Biochemist: The target is a SLAP domain-containing protein from Bacillaceae, possibly just one domain of it.

Its sequence is: MQQLQFEASWQKSLSAKDRDLIETIFNETRYSGDFPVVFSSIREAINYKKDLLITVLVHNFSSSPLTFENIRLVYLNGQDVLADYTFTLPALIIPPYTSMPWTLIFPEGSYTAATSPLKGRLEIHD

The starting binder is a nanobody: QVKLEESGGGSVQAGGSLRLSCAASGHTSSIPYMGWFRQVPGKEREGVARIRTSDGETWYADSVRDRFTISQDNAKNTVYLQMNSLKLEDTAIYYCTLSQYDGRLRPSLFGVWGQGTQVTVSS

Co-folded model of the target and the binder:
């Protein structure tokens, strides 16, 4: 059965409202389709440093741990690439059959300022 | 609910050719990436080739580049691996698989595996 977990730093800072939102998205998206790794969107924002913050629920539907080392992630709207950056996330270790939320930080210069609605999706484009 | 079935394996002398097929059934949407991995008993699976189904873009392991060709027939939801100039080290069980994202040949990004088809290359 798929489990929802929070990385330790998330547990310390997570508001009750954000926890409820993430649990709701988890309950809606926790059933495996045909793919071992799936991202489900939670939130997007731009912080005061002008970083693009993409918060997703990362689903590991496989029997092996999932880690992110030197992996290119893109944020897309349709076929338009809005953000593109290569990540190494040593704190994100997702056990088998586990979903974890994470915020991907795209620094200024790695994304195009949005002139259209930000209804994007995160993908791996290694 | 997607089901993958490999065929076309067998025995061949070094320098020969084989063509593997992988038929996908039981899904209602396109599969963005399909690929072939292989496994020698006692070793981890290694990536061989993958194809992006939307436009046919391919990616190959260095050990098979220029000898193997992955291709597709989207009307039949079928992917092929043409293996030419086969070598002894190509002996393995070959698995068809799929992925939602382009992880090239990272095995952790692929799921739904066929049962495998044996390829044996003899001298």
């Amino acid at each position: 059965m798929q489990q929802l977990q929070f990385e330790a730093s998330w547990q310390k800072s997570l508001s009750a409202k954000d926890r409820d939102l993430i649990e709701t998205i988890f309950n809606e998206t926790r059933y495996s389709g045909d793919f071992p790794v799936v991202f489900s969107s939670i939130r997007e924002a731009i912080n005061y440093k002008k970083d693009l913050l993409i918060t997703v629920l990362v689903h590991n539907f496989s029997s092996s741990p999932l880690t992110f080392e030197n992996i290119r992630l893109v944020y897309l709207n349709g076929q338009d690439v809005l953000a593109d950056y290569t990540f190494t996330l040593p704190a994100l270790i997702i056990p088998p059959y586990t979903s974890m939320p994470w915020t991907l930080i795209f620094p200024e210069g790695s994304y195009t300022a949005a002139t259209s609605p930000l209804k994007g999706r995160l993908e791996i484009h290694d | 609910q997607v089901k993958l079935e490999e065929s076309g394996g067998g025995s061949v002398q070094a320098g020969g050719s084989l063509r593997l097929s992988c038929a996908a059934s039981g899904h209602t949407s396109s599969i963005p990436y399909m690929g072939w991995f292989r496994q020698v008993p006692g070793k981890e699976r290694e990536g061989v080739a993958r194809i992006r189904t939307s436009d046919g873009e391919t990616w190959y392991a260095d050990s098979v580049r220029d000898r193997f060709t992955i291709s597709q027939d989207n009307a039949k939801n079928t992917v092929y691996l043409q293996m030419n100039s086969l070598k002894l080290e190509d002996t393995a069980i070959y698995y068809c698989t799929l992925s939602q994202y382009d992880g090239r040949l990272r095995p952790s990004l692929f799921g739904v595996w066929g049962q495998g088809t044996q390829v044996t290359v003899s001298s």

Where does it sit?

Structural biologist: Against target strand residues V37 to F39, N70, I71, E123 and I124, and loop residues including D34, F35 and D126. Most contacts come from the binder's CDR3 loop. Numbering is sequential along each chain, not by an antibody scheme. All structures and mutation effects here are computed predictions, not measurements.

Biochemist: With that nanobody as the baseline, what does L109V do? Its CDR3 leucine rests on target V37 and I124.

Structural biologist: It is predicted to be very harmful, and the binder can no longer be placed reliably. Valine is shorter and probably cannot bridge those two hydrophobic residues.

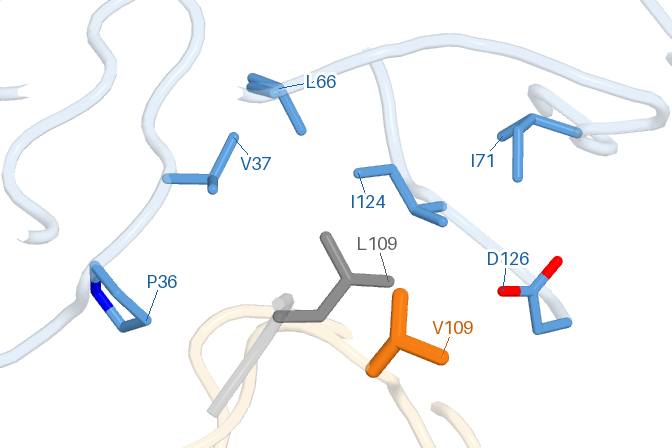
Binder L109V near target V37 and I124, with the old side chain gray, the new one orange and target residues blue. Here and below, any dashes link polar atoms that lie close in one sampled model; only those that persist from model to model count as bonds in the text.

Biochemist: What about S99Y+G103A+R106Y? Binder S99 grazes target F35, and G103 grazes target I124 and D126. Binder R106 hydrogen-bonds to the target backbone at E69 and N70, lies against I71 and forms a salt bridge with D126.

Structural biologist: This mutant is predicted to be strongly harmful, with no dependable binding geometry. Losing the arginine's network is a plausible cause, though the three mutations cannot be separated.

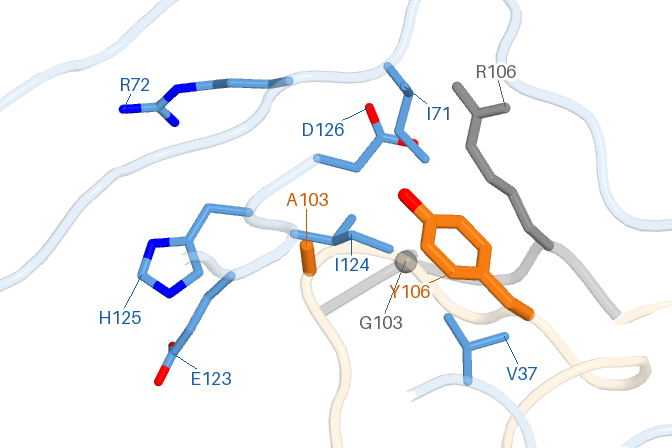
Binder R106Y and G103A, laid onto the baseline pose, near target I71, I124 and D126.

Biochemist: And P32A+D102Y+R104K? Binder P32, in CDR1, leans on target F35. Binder D102 pairs backbone to backbone with target I124 and D126, while R104 rests on that same D126 and hydrogen-bonds to its backbone.

Structural biologist: Together they are predicted to be very harmful. The pose is too uncertain to read new contacts, and any of the three could be responsible.

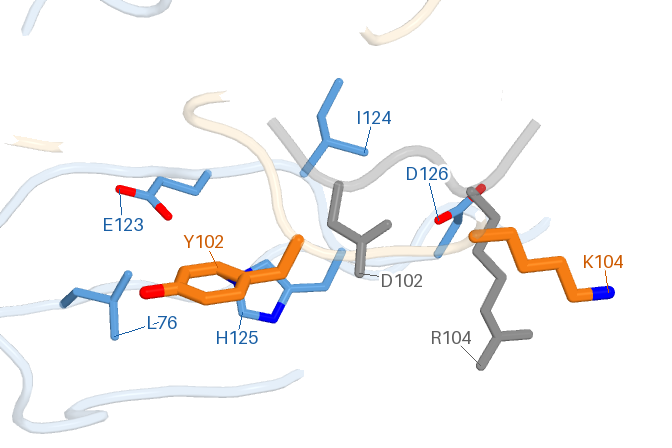
Binder D102Y and R104K beside target I124, H125 and D126.

Biochemist: Binder G111, in CDR3, only brushes target D34 and P36. How does G111R fare?

Structural biologist: It is predicted to be severely harmful, leaving no trustworthy pose. There may be no room for arginine, or the loop may need a backbone shape that favors glycine.

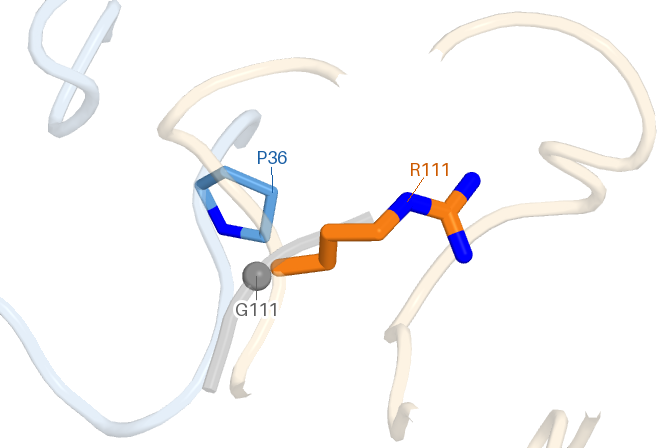
Binder G111R, laid onto the baseline pose, next to target P36.

Biochemist: Take R104G+R106L+S108E. Both binder arginines contact target D126, and binder S108 lightly touches target P36, V37 and L66.

Structural biologist: That combination is predicted to be highly harmful, and its placement is unresolved. Removing two positive charges and adding a negative one may suit this acidic site poorly, but no single mutation can be blamed.

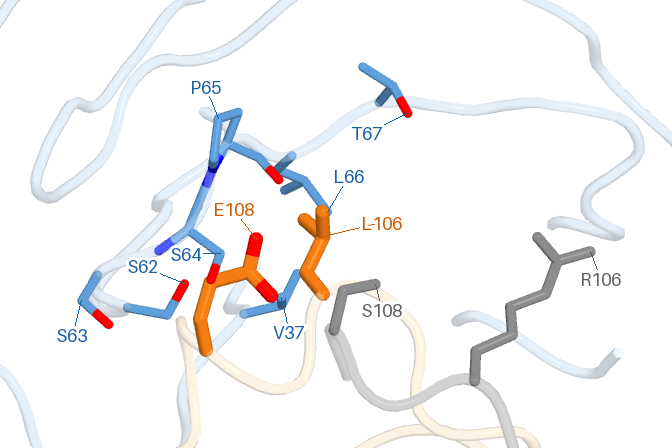
Binder R106L and S108E, laid onto the baseline pose, with target V37 and S62 to T67.

Biochemist: What of F110Y? This CDR3 phenylalanine just reaches target P36.

Structural biologist: It is predicted to be helpful and becomes the baseline. The tyrosine's contact stays marginal, but binder R106 now also presses against target D126. A subtle loop adjustment is possible; the tyrosine's own contacts don't explain the gain.

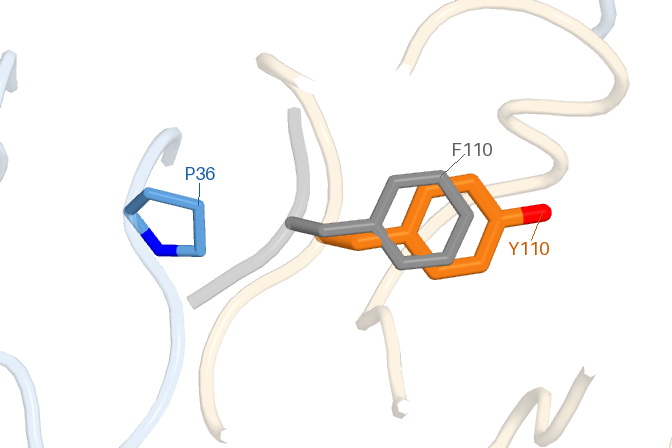
Binder F110Y beside target P36.

Biochemist: Binder V112, at the end of CDR3, lies against target D34. What happens with V112P?

Structural biologist: It is predicted to be harmless, with no real gain, so the baseline stays. Proline hardly meets target D34, and binder V2 loses its hydrogen bond there, while binder T28 and S29 form new ones. Binder Y101 and R106 also lose packing on target V38 and D126, respectively. The gains and losses seem to cancel.

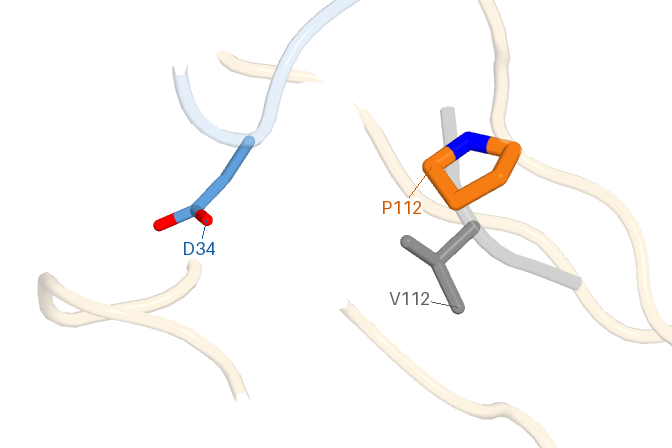
Binder V112P beside target D34.

Biochemist: And Q100R, where the CDR3 glutamine rests on target F35?

Structural biologist: This one is predicted to be helpful, and it joins F110Y in the baseline. Arginine keeps target F35 and reaches V38 too, so its longer side chain probably covers more hydrophobic surface.

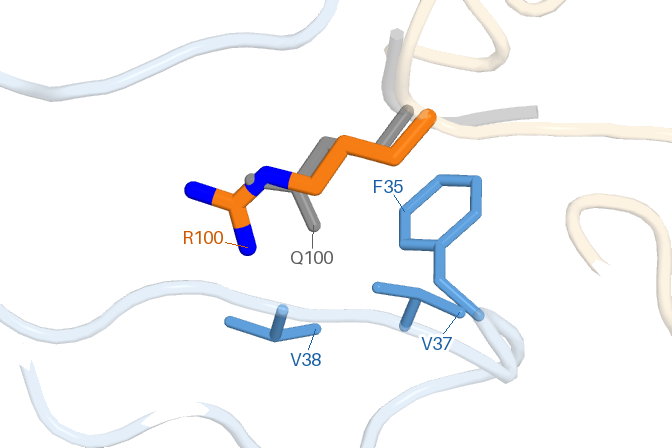
Binder Q100R with target F35, V37 and V38.

Biochemist: What does R106N do alone? That is the arginine linking target E69, N70, I71 and D126.

Structural biologist: It is predicted to be very harmful, and no reliable pose emerges. Short, neutral asparagine presumably cannot span those residues, and it offers no charge for the salt bridge.

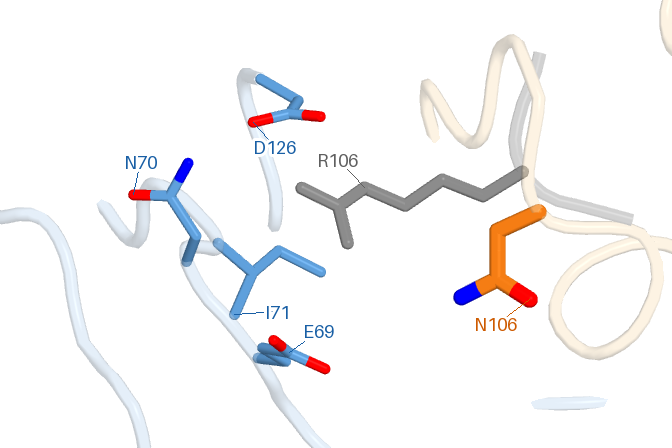
Binder R106N, laid onto the baseline pose, among target E69, N70, I71 and D126.

Biochemist: Consider Y101W+G111K+V112R. Binder Y101 nestles among target V38, F39, E123 and I124 and hydrogen-bonds to the F39 backbone. The other two positions lie by target D34.

Structural biologist: The mutant is predicted to be strongly harmful, without a credible docking position. Tryptophan may be too bulky, and G111K resembles the harmful G111R, but neither is isolated here.

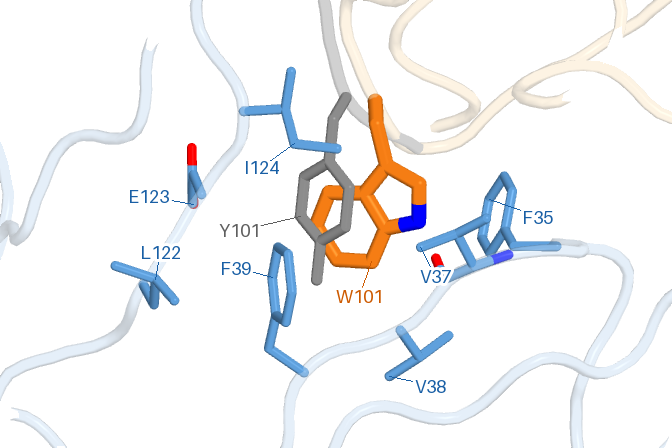
Binder Y101W, laid onto the baseline pose, among target V38, F39, E123 and I124.

Biochemist: How about R100Q+R104K+S108N? Binder R100 covers target F35 and V38, R104 holds target D126, and S108 skims target P36, V37 and L66.

Structural biologist: It is predicted to be harmful, though less drastically. Glutamine gives up target V38, lysine keeps only the hydrogen bond to target D126, and asparagine brushes target V37, L66 and T67. Undoing the helpful Q100R probably accounts for at least part of the loss.

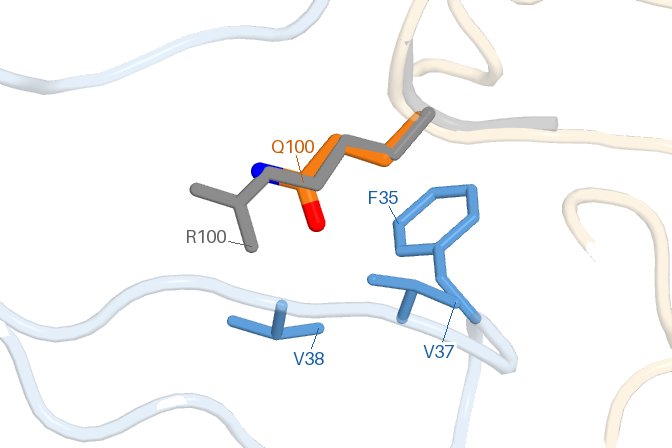
Binder R100Q with target F35, V37 and V38.

Biochemist: Binder D102 uses its backbone to pair with target I124 and D126. What does D102G do?

Structural biologist: It is predicted to be very harmful. The bond to target I124 survives, but the one to D126 goes, even though binder R104 gains a salt bridge there. Glycine may leave the loop too flexible to keep both backbone bonds aligned.

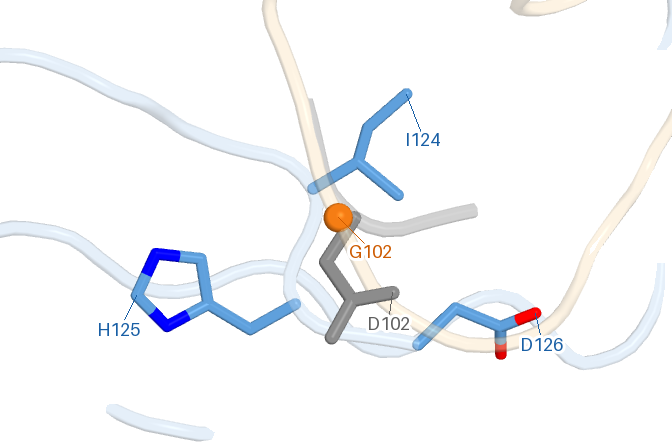
Binder D102G beside target I124, H125 and D126.

Biochemist: And Y101F, which removes the hydroxyl from the tyrosine bonded to target F39?

Structural biologist: That small change is predicted to be highly harmful. The ring still meets target F39, E123 and I124, trading V38 for V37, but the hydrogen bond disappears, and binder R100 also loses target V38. The hydroxyl likely fixes the ring's position.

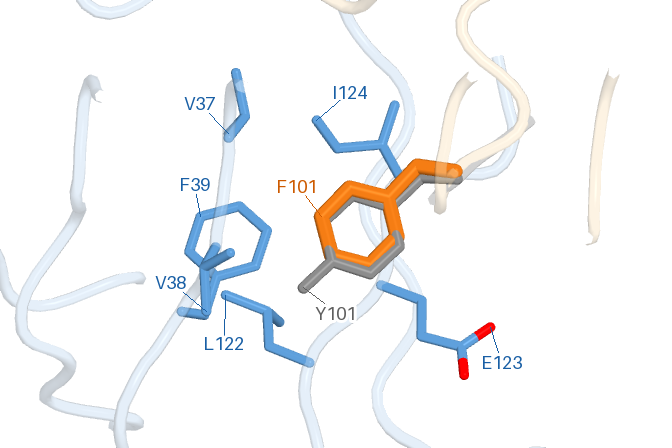
Binder Y101F among target V37 to F39 and L122 to I124.

Biochemist: What about L98I+S99A+S108L? Binder L98 rests on target F35, which S99 only grazes, and S108 has its light contacts with target P36, V37 and L66.

Structural biologist: The trio is predicted to be helpful and enters the baseline. Isoleucine and alanine meet target F35 much as before, while leucine skims target P36, V37, S64 and P65. Added hydrophobicity or a better-set loop might contribute, but the contacts give no clear explanation, and no one mutation earns the credit.

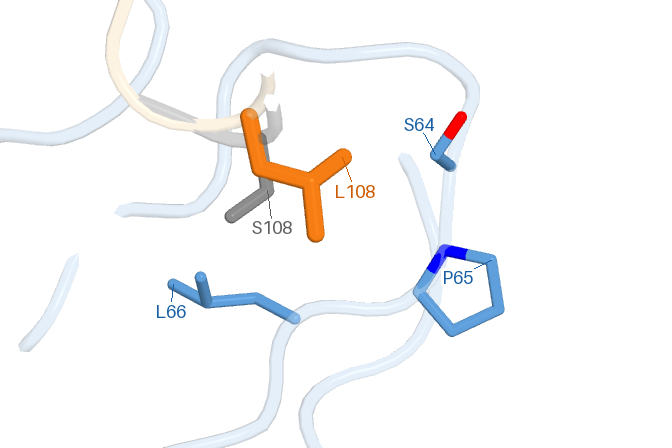
Binder S108L near target S64, P65 and L66.

Biochemist: What does D102Y do by itself, at the aspartate paired with target I124 and D126?

Structural biologist: It is predicted to be severely harmful. Tyrosine adds packing against target H125 and D126, but loses the backbone bond to D126, and binder R104 stops packing there. Glycine loses the same bond, suggesting that aspartate supports the loop shape needed for pairing.

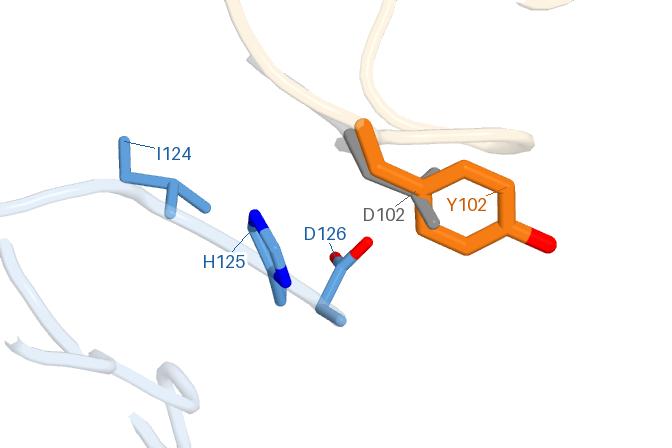
Binder D102Y beside target I124, H125 and D126.

Biochemist: And P32R+R100I+R106Y? Binder P32 and R100 both contact target F35, R100 also reaches target V38, and R106 bridges target I71 and D126.

Structural biologist: These are predicted to be very harmful together, with no convincing placement. Replacing R106 is a likely contributor, given R106N, though the others may matter too.

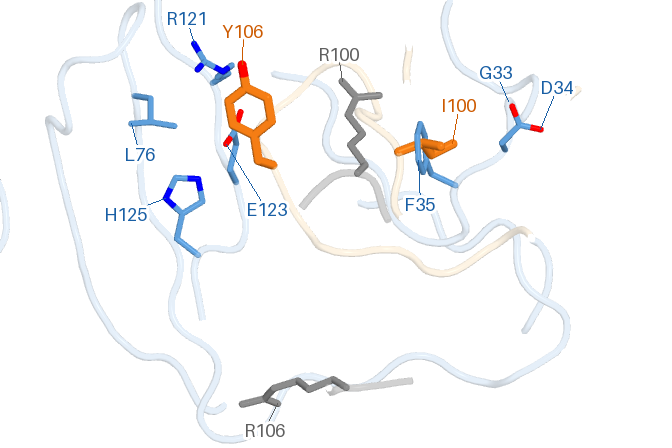
Binder R106Y and R100I, laid onto the baseline pose, with target D34, F35, E123 and H125.

Biochemist: How does R104K fare alone? The arginine both lies against target D126 and bonds to its backbone.

Structural biologist: It is predicted to be harmless, leaving things about level, and is not carried forward. Lysine loses the packing but keeps the hydrogen bond and positive charge, which appear to suffice.

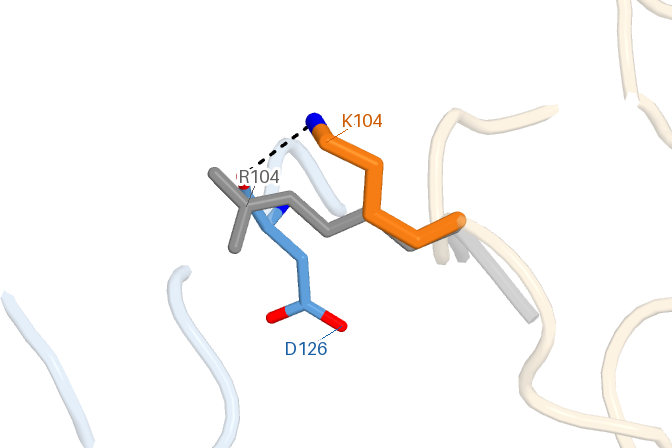
Binder R104K beside target D126.

Biochemist: Which design comes out best overall?

Structural biologist: The one carrying L98I+S99A+Q100R+S108L+F110Y. It is predicted to be far better than the start, with a confidently modelled interface.

Its sequence is: QVKLEESGGGSVQAGGSLRLSCAASGHTSSIPYMGWFRQVPGKEREGVARIRTSDGETWYADSVRDRFTISQDNAKNTVYLQMNSLKLEDTAIYYCTIARYDGRLRPLLYGVWGQGTQVTVSS

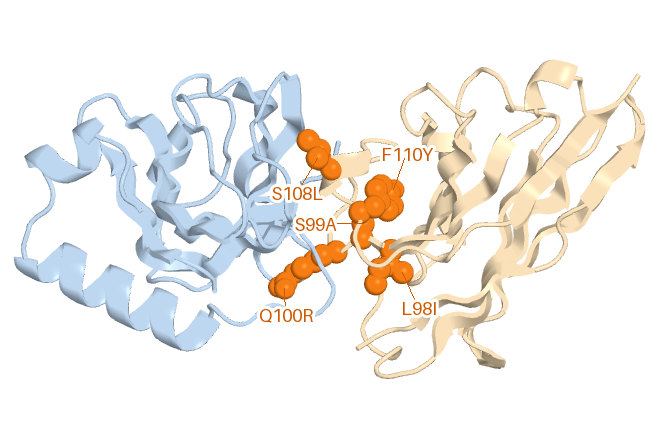
The whole final complex, with the target pale blue, the binder pale orange and side chains that differ from the start as orange spheres.

Biochemist: So what does this target want from a binder?

Structural biologist: The predictions favor a CDR3 with four anchors. Binder position 101 wants tyrosine, for its ring and its hydrogen bond to target F39. Position 102 wants aspartate, which preserves backbone pairing with target I124 and D126. Position 106 wants arginine, long and charged enough to join target E69, N70 and I71 to D126. Position 109 wants leucine's reach across target V37 and I124.

Around those, they favor binder R100 over target F35 and V38, tyrosine at binder position 110, and binder I98, A99 and L108 as a set. Binder position 104 accepts arginine or lysine, and 112 valine or proline. They disfavor shortening binder L109, stripping the Y101 hydroxyl, replacing D102 or R106, and putting a long, charged side chain at G111.